# Mutating a nanobody against a Bacteroidota nucleotidyltransferase

The target is a nucleotidyltransferase family protein from Bacteroidota: MIPQQAAIQHYFGSQPVQKAYLFGSQARGEATTDSDIDILVELEPMVSLFDFVRMKLQLEDLLHLSVDLVSANGLSPHVKPYIDQDKMLIYEKTAN

The starting nanobody, numbered sequentially rather than by an antibody scheme: QVQLQESGGGLVQPGGSLRLSCAASGSVSGIQTMGWYRQPPGKQREWVATIFRHGITLYADSVKGRFAISRDNAKNTVYLQMNDLKPEDTAVYYCNAELVDFESWGQGTQVTVSS

Modelled complex:
Amino acid sequence: MIPQQAAIQHYFGSQPVQKAYLFGSQARGEATTDSDIDILVELEPMVSLFDFVRMKLQLEDLLHLSVDLVSANGLSPHVKPYIDQDKMLIYEKTAN
Amino acid sequence: QVQLQESGGGLVQPGGSLRLSCAASGSVSGIQTMGWYRQPPGKQREWVATIFRHGITLYADSVKGRFAISRDNAKNTVYLQMNDLKPEDTAVYYCNAELVDFESWGQGTQVTVSS
Repeated sequence: MIPQQAAIQHYFGSQPVQKAYLFGSQARGEATTDSDIDILVELEPMVSLFDFVRMKLQLEDLLHLSVDLVSANGLSPHVKPYIDQDKMLIYEKTAN
Repeated sequence: QVQLQESGGGLVQPGGSLRLSCAASGSVSGIQTMGWYRQPPGKQREWVATIFRHGITLYADSVKGRFAISRDNAKNTVYLQMNDLKPEDTAVYYCNAELVDFESWGQGTQVTVSS
């Protein structure tokens, strides 16, 4: 659980993101206050590379931390098991 | 939109070392991971190692403990340090970059381990 989770959820609510997960040190509870934040996103269709990079930069500005934003669509089968084994859901878009 | 250029391959004796480099150019801010694959003679391309932008590394079991992947973010360059090389490490080594919706590959660099 990270201290800025509500801010992250609010941000993703305005973005073309279906789901978001923490992974890496934050998801394992091994993070320090200076640790980067690793976020896996499941994107809506047709999200451009420019939109993806903008989301990364806006998250970094919001959180004042370096963000490693990763798209589920871009994962190789060799990397996916690493993320899947300890990922933690932090946002899911609802009809509400 | 991302170009990858490998270097550092060559011929080396068993037990020797080589360091491969891969420089990325173009739309590099969209890269999620970089890594190395290899294709041994007559075999399918196989995964070797991956590094995330912020330094998390993963290795195939066959190279763990002998190979080390690292990156220099200022130069957009990834390195593969290969130690204790064996004849079965002989392959064309390919640099790979994964982005949001596609991946990019280098042209490959030949590594030959032979007495």

Every structure and outcome here is a model's prediction, and none is measured.

1. We begin with isoleucine in place of the nanobody's Phe52, which touches target Phe23, Val79 and Ile83 from CDR2, and proline in place of Val100, which touches target Leu49, Phe52 and Ser71 from CDR3. Predicted binding is stronger, and this becomes the working design. Pro100 keeps that packing but loses a backbone hydrogen bond to target Gly74. Ile52 makes little contact, while binder Arg53 gains a salt bridge to target Asp68 and Ser29 reaches target Val53, so the benefit may be indirect.

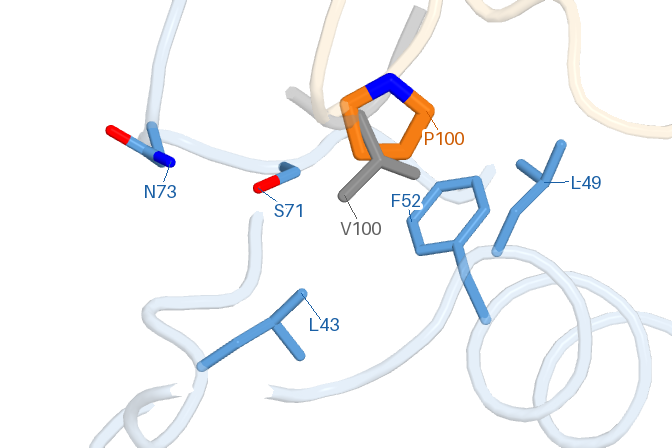
Proline in place of Val100 near target Leu49, Phe52 and Ser71, with old side chains gray, new ones orange and target residues blue. Each close-up shows one of several predicted models, with close polar atoms joined by dashes; the description keeps to bonds found in a majority of the models.

2. Next comes threonine in place of Ile52, which grazes target Phe23, Asp68, Val70 and Val79, with aspartate in place of Glu98, which hydrogen-bonds to the backbone of target Ser76. The variant underperforms badly in silico. No reliable pose emerges to explain why.

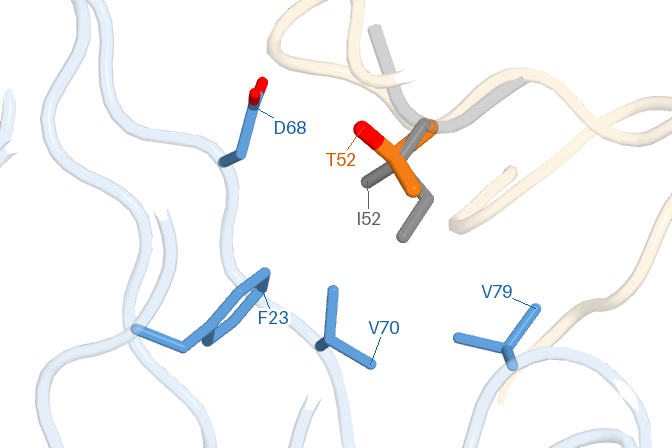
Threonine in place of Ile52, overlaid on the earlier pose near target Phe23, Val70 and Val79.

3. In CDR2 we put valine in place of Arg53, which pairs with target Asp68 but lies near target Lys56, and asparagine in place of His54, which hydrogen-bonds to target Asp36. This outperforms the working design in silico, and both mutations carry forward. Both new residues touch target Asp68, and Asn54 hydrogen-bonds to target Asp38. That bond may help, as may removing repulsion from the lysine.

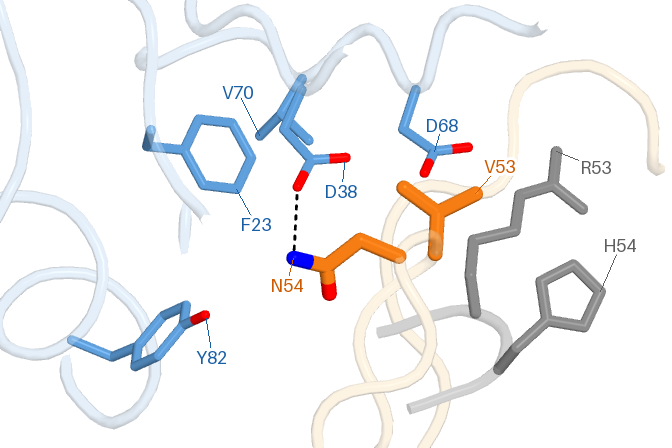
Valine and asparagine in place of Arg53 and His54 near target Asp38 and Asp68, with the old binder overlaid on the new pose.

4. Now take tryptophan in place of CDR1's Gln32, which touches target Val70 and hydrogen-bonds to the backbone of target Ser71, and tyrosine in place of Ile52, now against target Val79 and Tyr82. Predicted binding is far weaker. The nanobody cannot be placed with confidence, so crowding by the larger rings is only a guess.

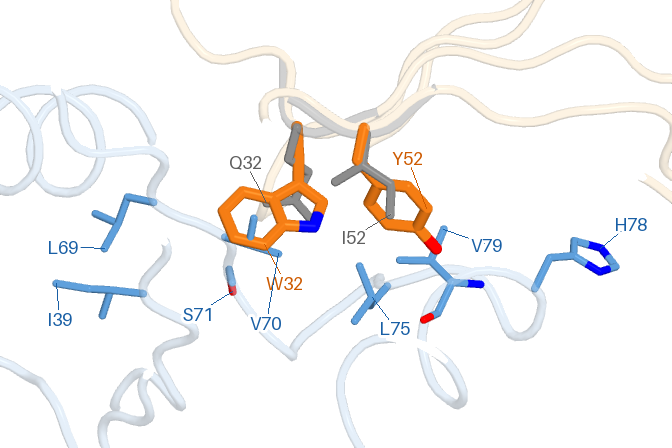
Tryptophan and tyrosine in place of Gln32 and Ile52, overlaid on the earlier pose near target Val70, Ser71 and Val79.

5. Tryptophan in place of Gln32, the partner of target Ser71, returns with phenylalanine in place of Leu99, which touches target Leu49. In silico, the pair underperforms by a wide margin. Trp32 meets target Val70 and Leu75, and Phe99 keeps the leucine's contact. The glutamine's hydrogen bond is gone, a plausible cost.

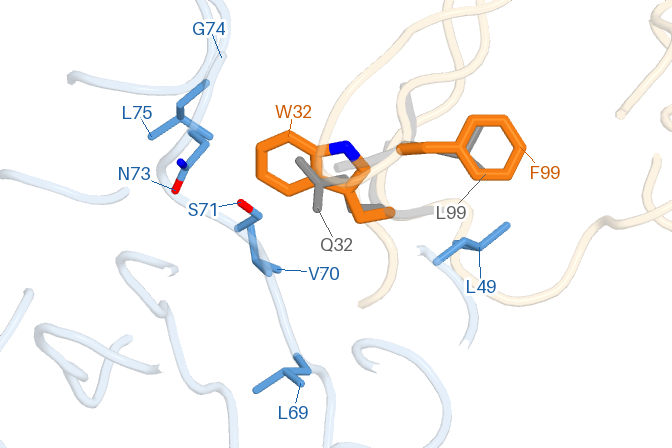
Tryptophan and phenylalanine in place of Gln32 and Leu99, near target Leu49, Val70 and Leu75.

6. We try phenylalanine in place of Asn54, which bonds to target Asp38, and methionine in place of Leu58, which rests on target Val79 and Tyr82. Predicted binding is weaker. Met58 keeps both contacts, while Phe54 spreads across target Asp36 and Ser66 to Asp68. Despite a new backbone hydrogen bond, a nonpolar ring probably suits this acidic patch less than an amide does.

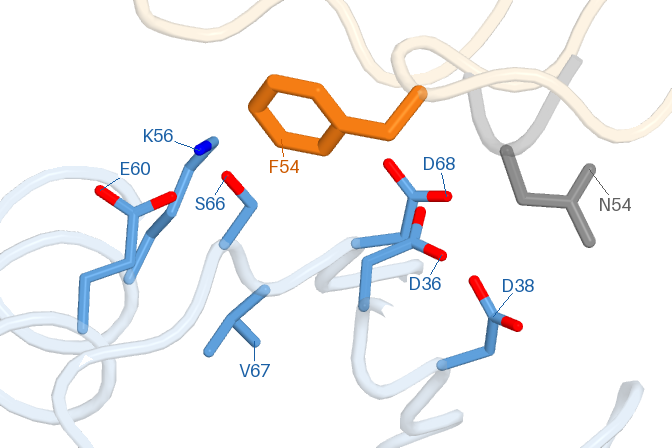
Phenylalanine in place of Asn54, near target Asp36, Asp38 and Asp68.

7. Consider histidine in place of Leu58, on target Val79 and Tyr82, with methionine in place of Phe102, which brushes target Leu49. This variant underperforms in silico. His58 holds only the tyrosine and Met102 finds no lasting partner, suggesting a loss of hydrophobic packing.

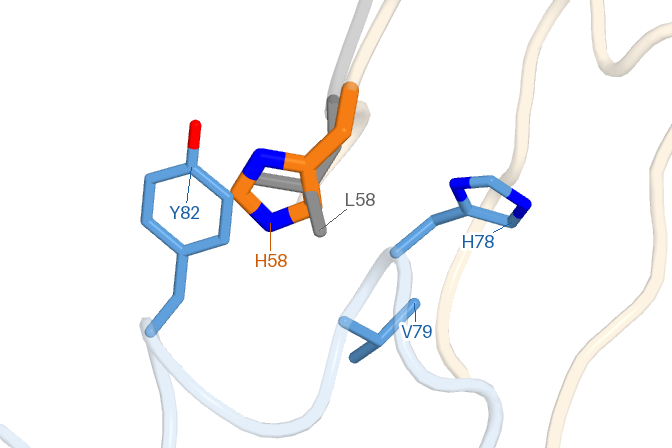
Histidine in place of Leu58, near target His78, Val79 and Tyr82.

8. CDR3 receives tyrosine in place of Glu98, bonded to target Ser76, and tryptophan in place of Pro100, against target Leu49, Phe52 and Ser71. The result is weaker predicted binding. Tyr98 lies along target Leu75 to Pro77, and Trp100 touches target Ser48 and Leu49. New backbone hydrogen bonds apparently cannot offset losing the glutamate's bond and the contact with target Phe52.

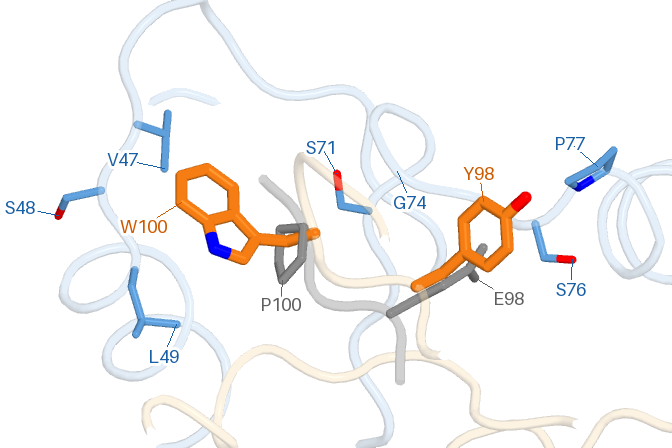
Tyrosine and tryptophan in place of Glu98 and Pro100, near target Leu49, Ser76 and Pro77.

9. At the same two sites, we put leucine in place of Glu98 and threonine in place of Pro100. The combination underperforms in silico. Leu98 touches target Gly74 and Leu75, but its side chain cannot hydrogen-bond, and Thr100 retains only target Phe52. Either loss could matter.

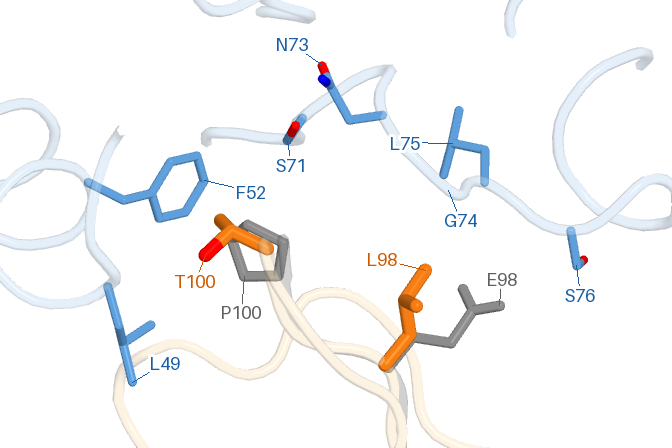
Leucine and threonine in place of Glu98 and Pro100, near target Phe52, Gly74 and Leu75.

10. Here we have aspartate in place of CDR1's Thr33, which skims target Val79, and alanine in place of Leu58, on target Val79 and Tyr82. Predicted binding comes out weaker. Asp33 only grazes the target's Gly74 to Ser76 loop. Ala58 keeps the tyrosine but seems too short to reach the valine.

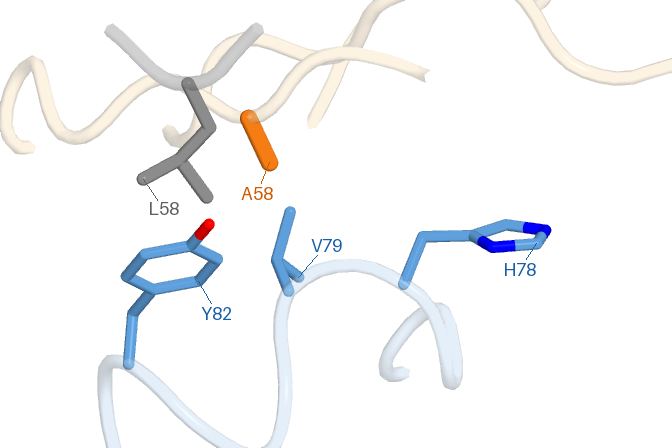
Alanine in place of Leu58, near target Val79 and Tyr82.

11. Three mutations arrive together: valine in place of Ser29, on target Val53; arginine in place of Leu58, on target Val79 and Tyr82; and asparagine in place of Asp101, which has no stable contact. Predicted binding is essentially unchanged, and the working design stays. Val29 keeps its partner, while Arg58 loses target Val79. New hydrogen bonds, from Arg58 to target Tyr82 and from Asn101 to the backbone of target Val47, may compensate.

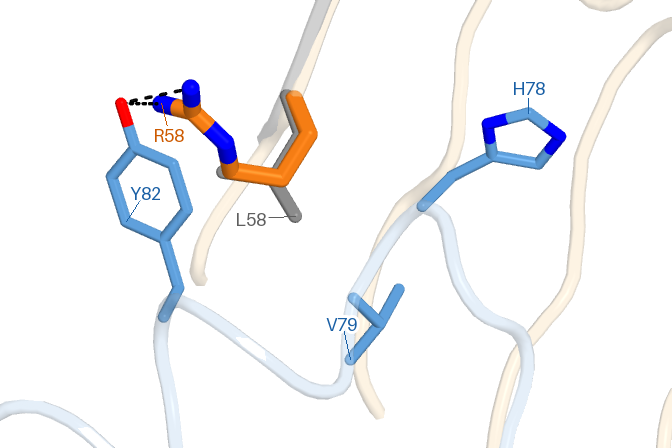
Arginine in place of Leu58, near target Val79 and Tyr82.

12. Next is valine in place of CDR2's Ile56, on target Tyr82, with aspartate in place of Pro100, on target Leu49, Phe52 and Ser71. The variant underperforms heavily in silico. Val56 keeps its contact. Asp100 hydrogen-bonds to the serine but leaves both hydrophobic residues, which probably make poor neighbors for a charge.

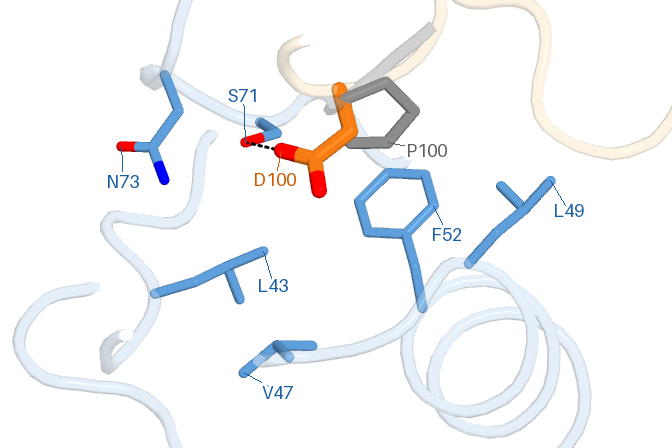
Aspartate in place of Pro100, near target Leu49, Phe52 and Ser71.

13. Aspartate in place of Pro100, at that same patch, now accompanies proline in place of Thr50, which lightly touches target Val79. Predicted binding is much weaker. There is no trustworthy pose, though proline might distort the strand entering CDR2 and add to any cost of the charge.

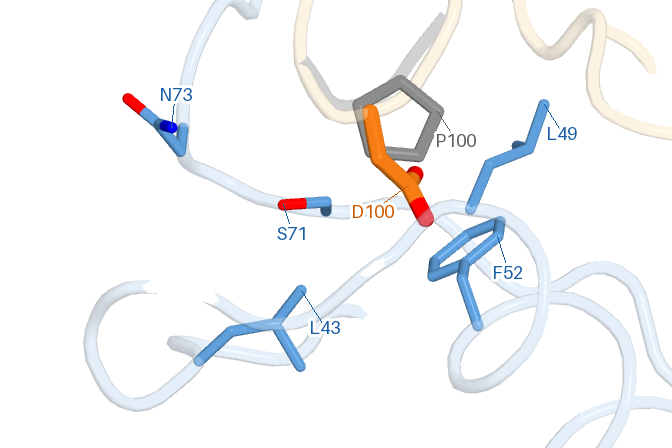
Aspartate in place of Pro100, overlaid on the earlier pose near target Leu49, Phe52 and Ser71.

14. We combine proline in place of Ser29, on target Val53, with threonine in place of Pro100, on target Leu49, Phe52 and Ser71. In silico, this underperforms the working design. Pro29 keeps its contact. Thr100 gains a backbone hydrogen bond to target Gly74 but misses the leucine, perhaps fitting less snugly than proline.

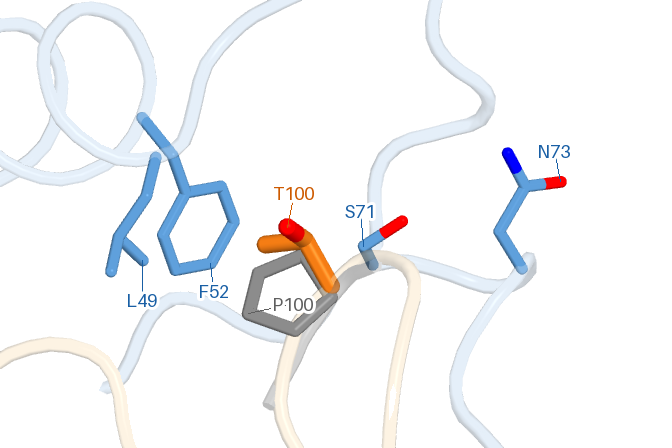
Threonine in place of Pro100, near target Leu49, Phe52 and Ser71.

15. This variant has glutamine in place of Gly30, which grazes the target's Leu49 helix, plus glutamine in place of Ile56 and aspartate in place of Leu58, both on target Tyr82. Its predicted binding is far weaker. Without a dependable pose, we can only suspect that making two hydrophobic contacts polar is costly.

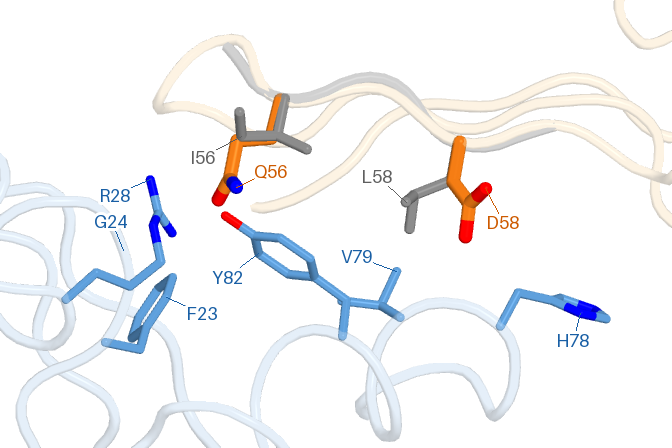
Glutamine and aspartate in place of Ile56 and Leu58, overlaid on the earlier pose near target Val79 and Tyr82.

16. Now we put proline in place of Ile56, on target Tyr82, with isoleucine in place of Leu99 and leucine in place of Phe102, both beside target Leu49. The trio underperforms in silico. Pro56 and Ile99 keep their partners, Leu102 has none, and binder Asn54 loses target Asp38 and Asp68. Proline may be reshaping CDR2.

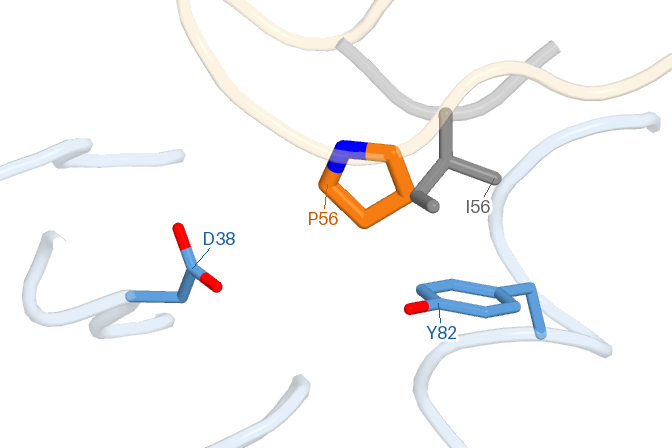
Proline in place of Ile56, with target Asp38 and Tyr82.

17. Take threonine in place of Asn54, bonded to target Asp38, and arginine in place of Pro100, on target Leu49, Phe52 and Ser71. Much weaker predicted binding follows. Thr54 still touches the aspartate but loses the bond. Arg100 hydrogen-bonds to the backbone of target Val47 and gives up both hydrophobic partners. Both losses may contribute.

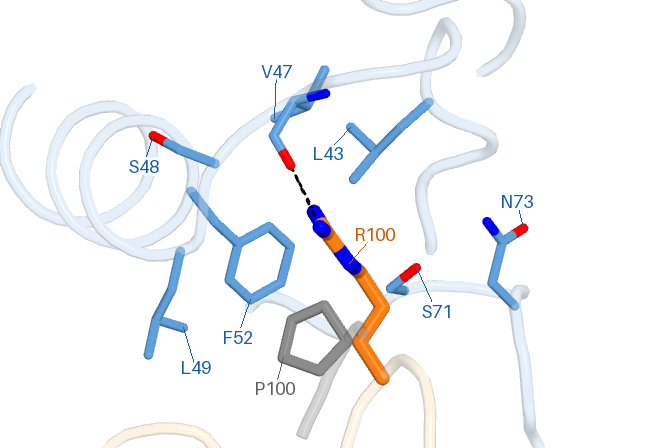
Arginine in place of Pro100, near target Val47, Leu49 and Phe52.

18. We put leucine in place of Ser29, on target Val53; asparagine in place of Thr33, which skims target Val79; and valine in place of Ile56, on target Tyr82. The variant outperforms the working design in silico and replaces it. Leu29 and Val56 keep their partners, Asn33 settles against target Val79, and Glu98 gains target Leu75, although Pro100 loses target Leu49. Fuller CDR1 packing may explain the gain, but no mutation is tested alone.

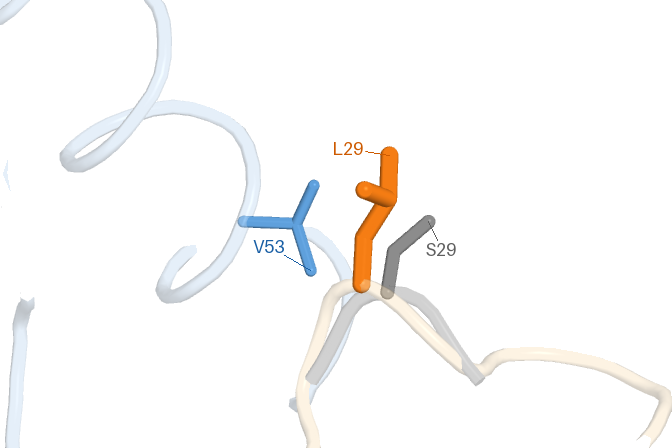
Leucine in place of Ser29, beside target Val53.

Variant 18 is the best overall, with a confidently modelled interface and far stronger predicted binding than the start. It combines the mutations of variants 1, 3 and 18: QVQLQESGGGLVQPGGSLRLSCAASGSVLGIQNMGWYRQPPGKQREWVATIIVNGVTLYADSVKGRFAISRDNAKNTVYLQMNDLKPEDTAVYYCNAELPDFESWGQGTQVTVSS

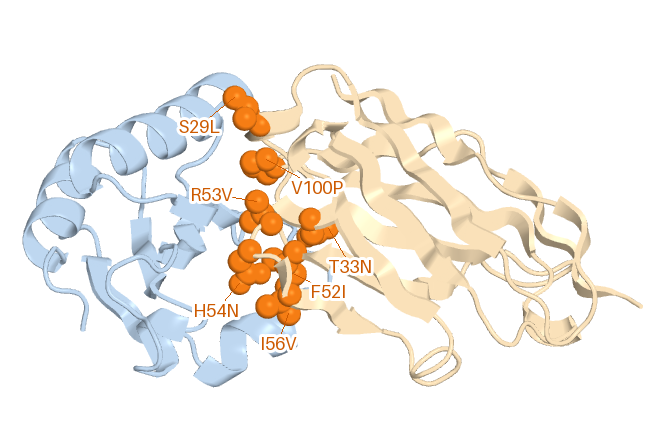
The final complex, with the target pale blue, the binder pale orange and side chains that differ from the start as orange spheres.

So what does this target want? The predictions favor aliphatic side chains against its helices: binder Ile52, Val56 and Leu58 at target Val79 and Tyr82, and binder Leu29, Leu99 and Pro100 at target Val53, Leu49 and Phe52. The binder's Asn33, Phe102 and framework Trp47 add to that packing.

They also favor well-placed polar side chains: binder Gln32 and Glu98 for the backbones of target Ser71 and Ser76, and binder Asn54 for target Asp38, with an uncharged valine beside it at position 53.

They disfavor charge at binder position 100, tryptophan at 32, proline at 50 or 56, and small or acidic residues at 58. Because mutations always come in groups, each preference is an inference, but in these models a new hydrogen bond seldom repays lost hydrophobic packing.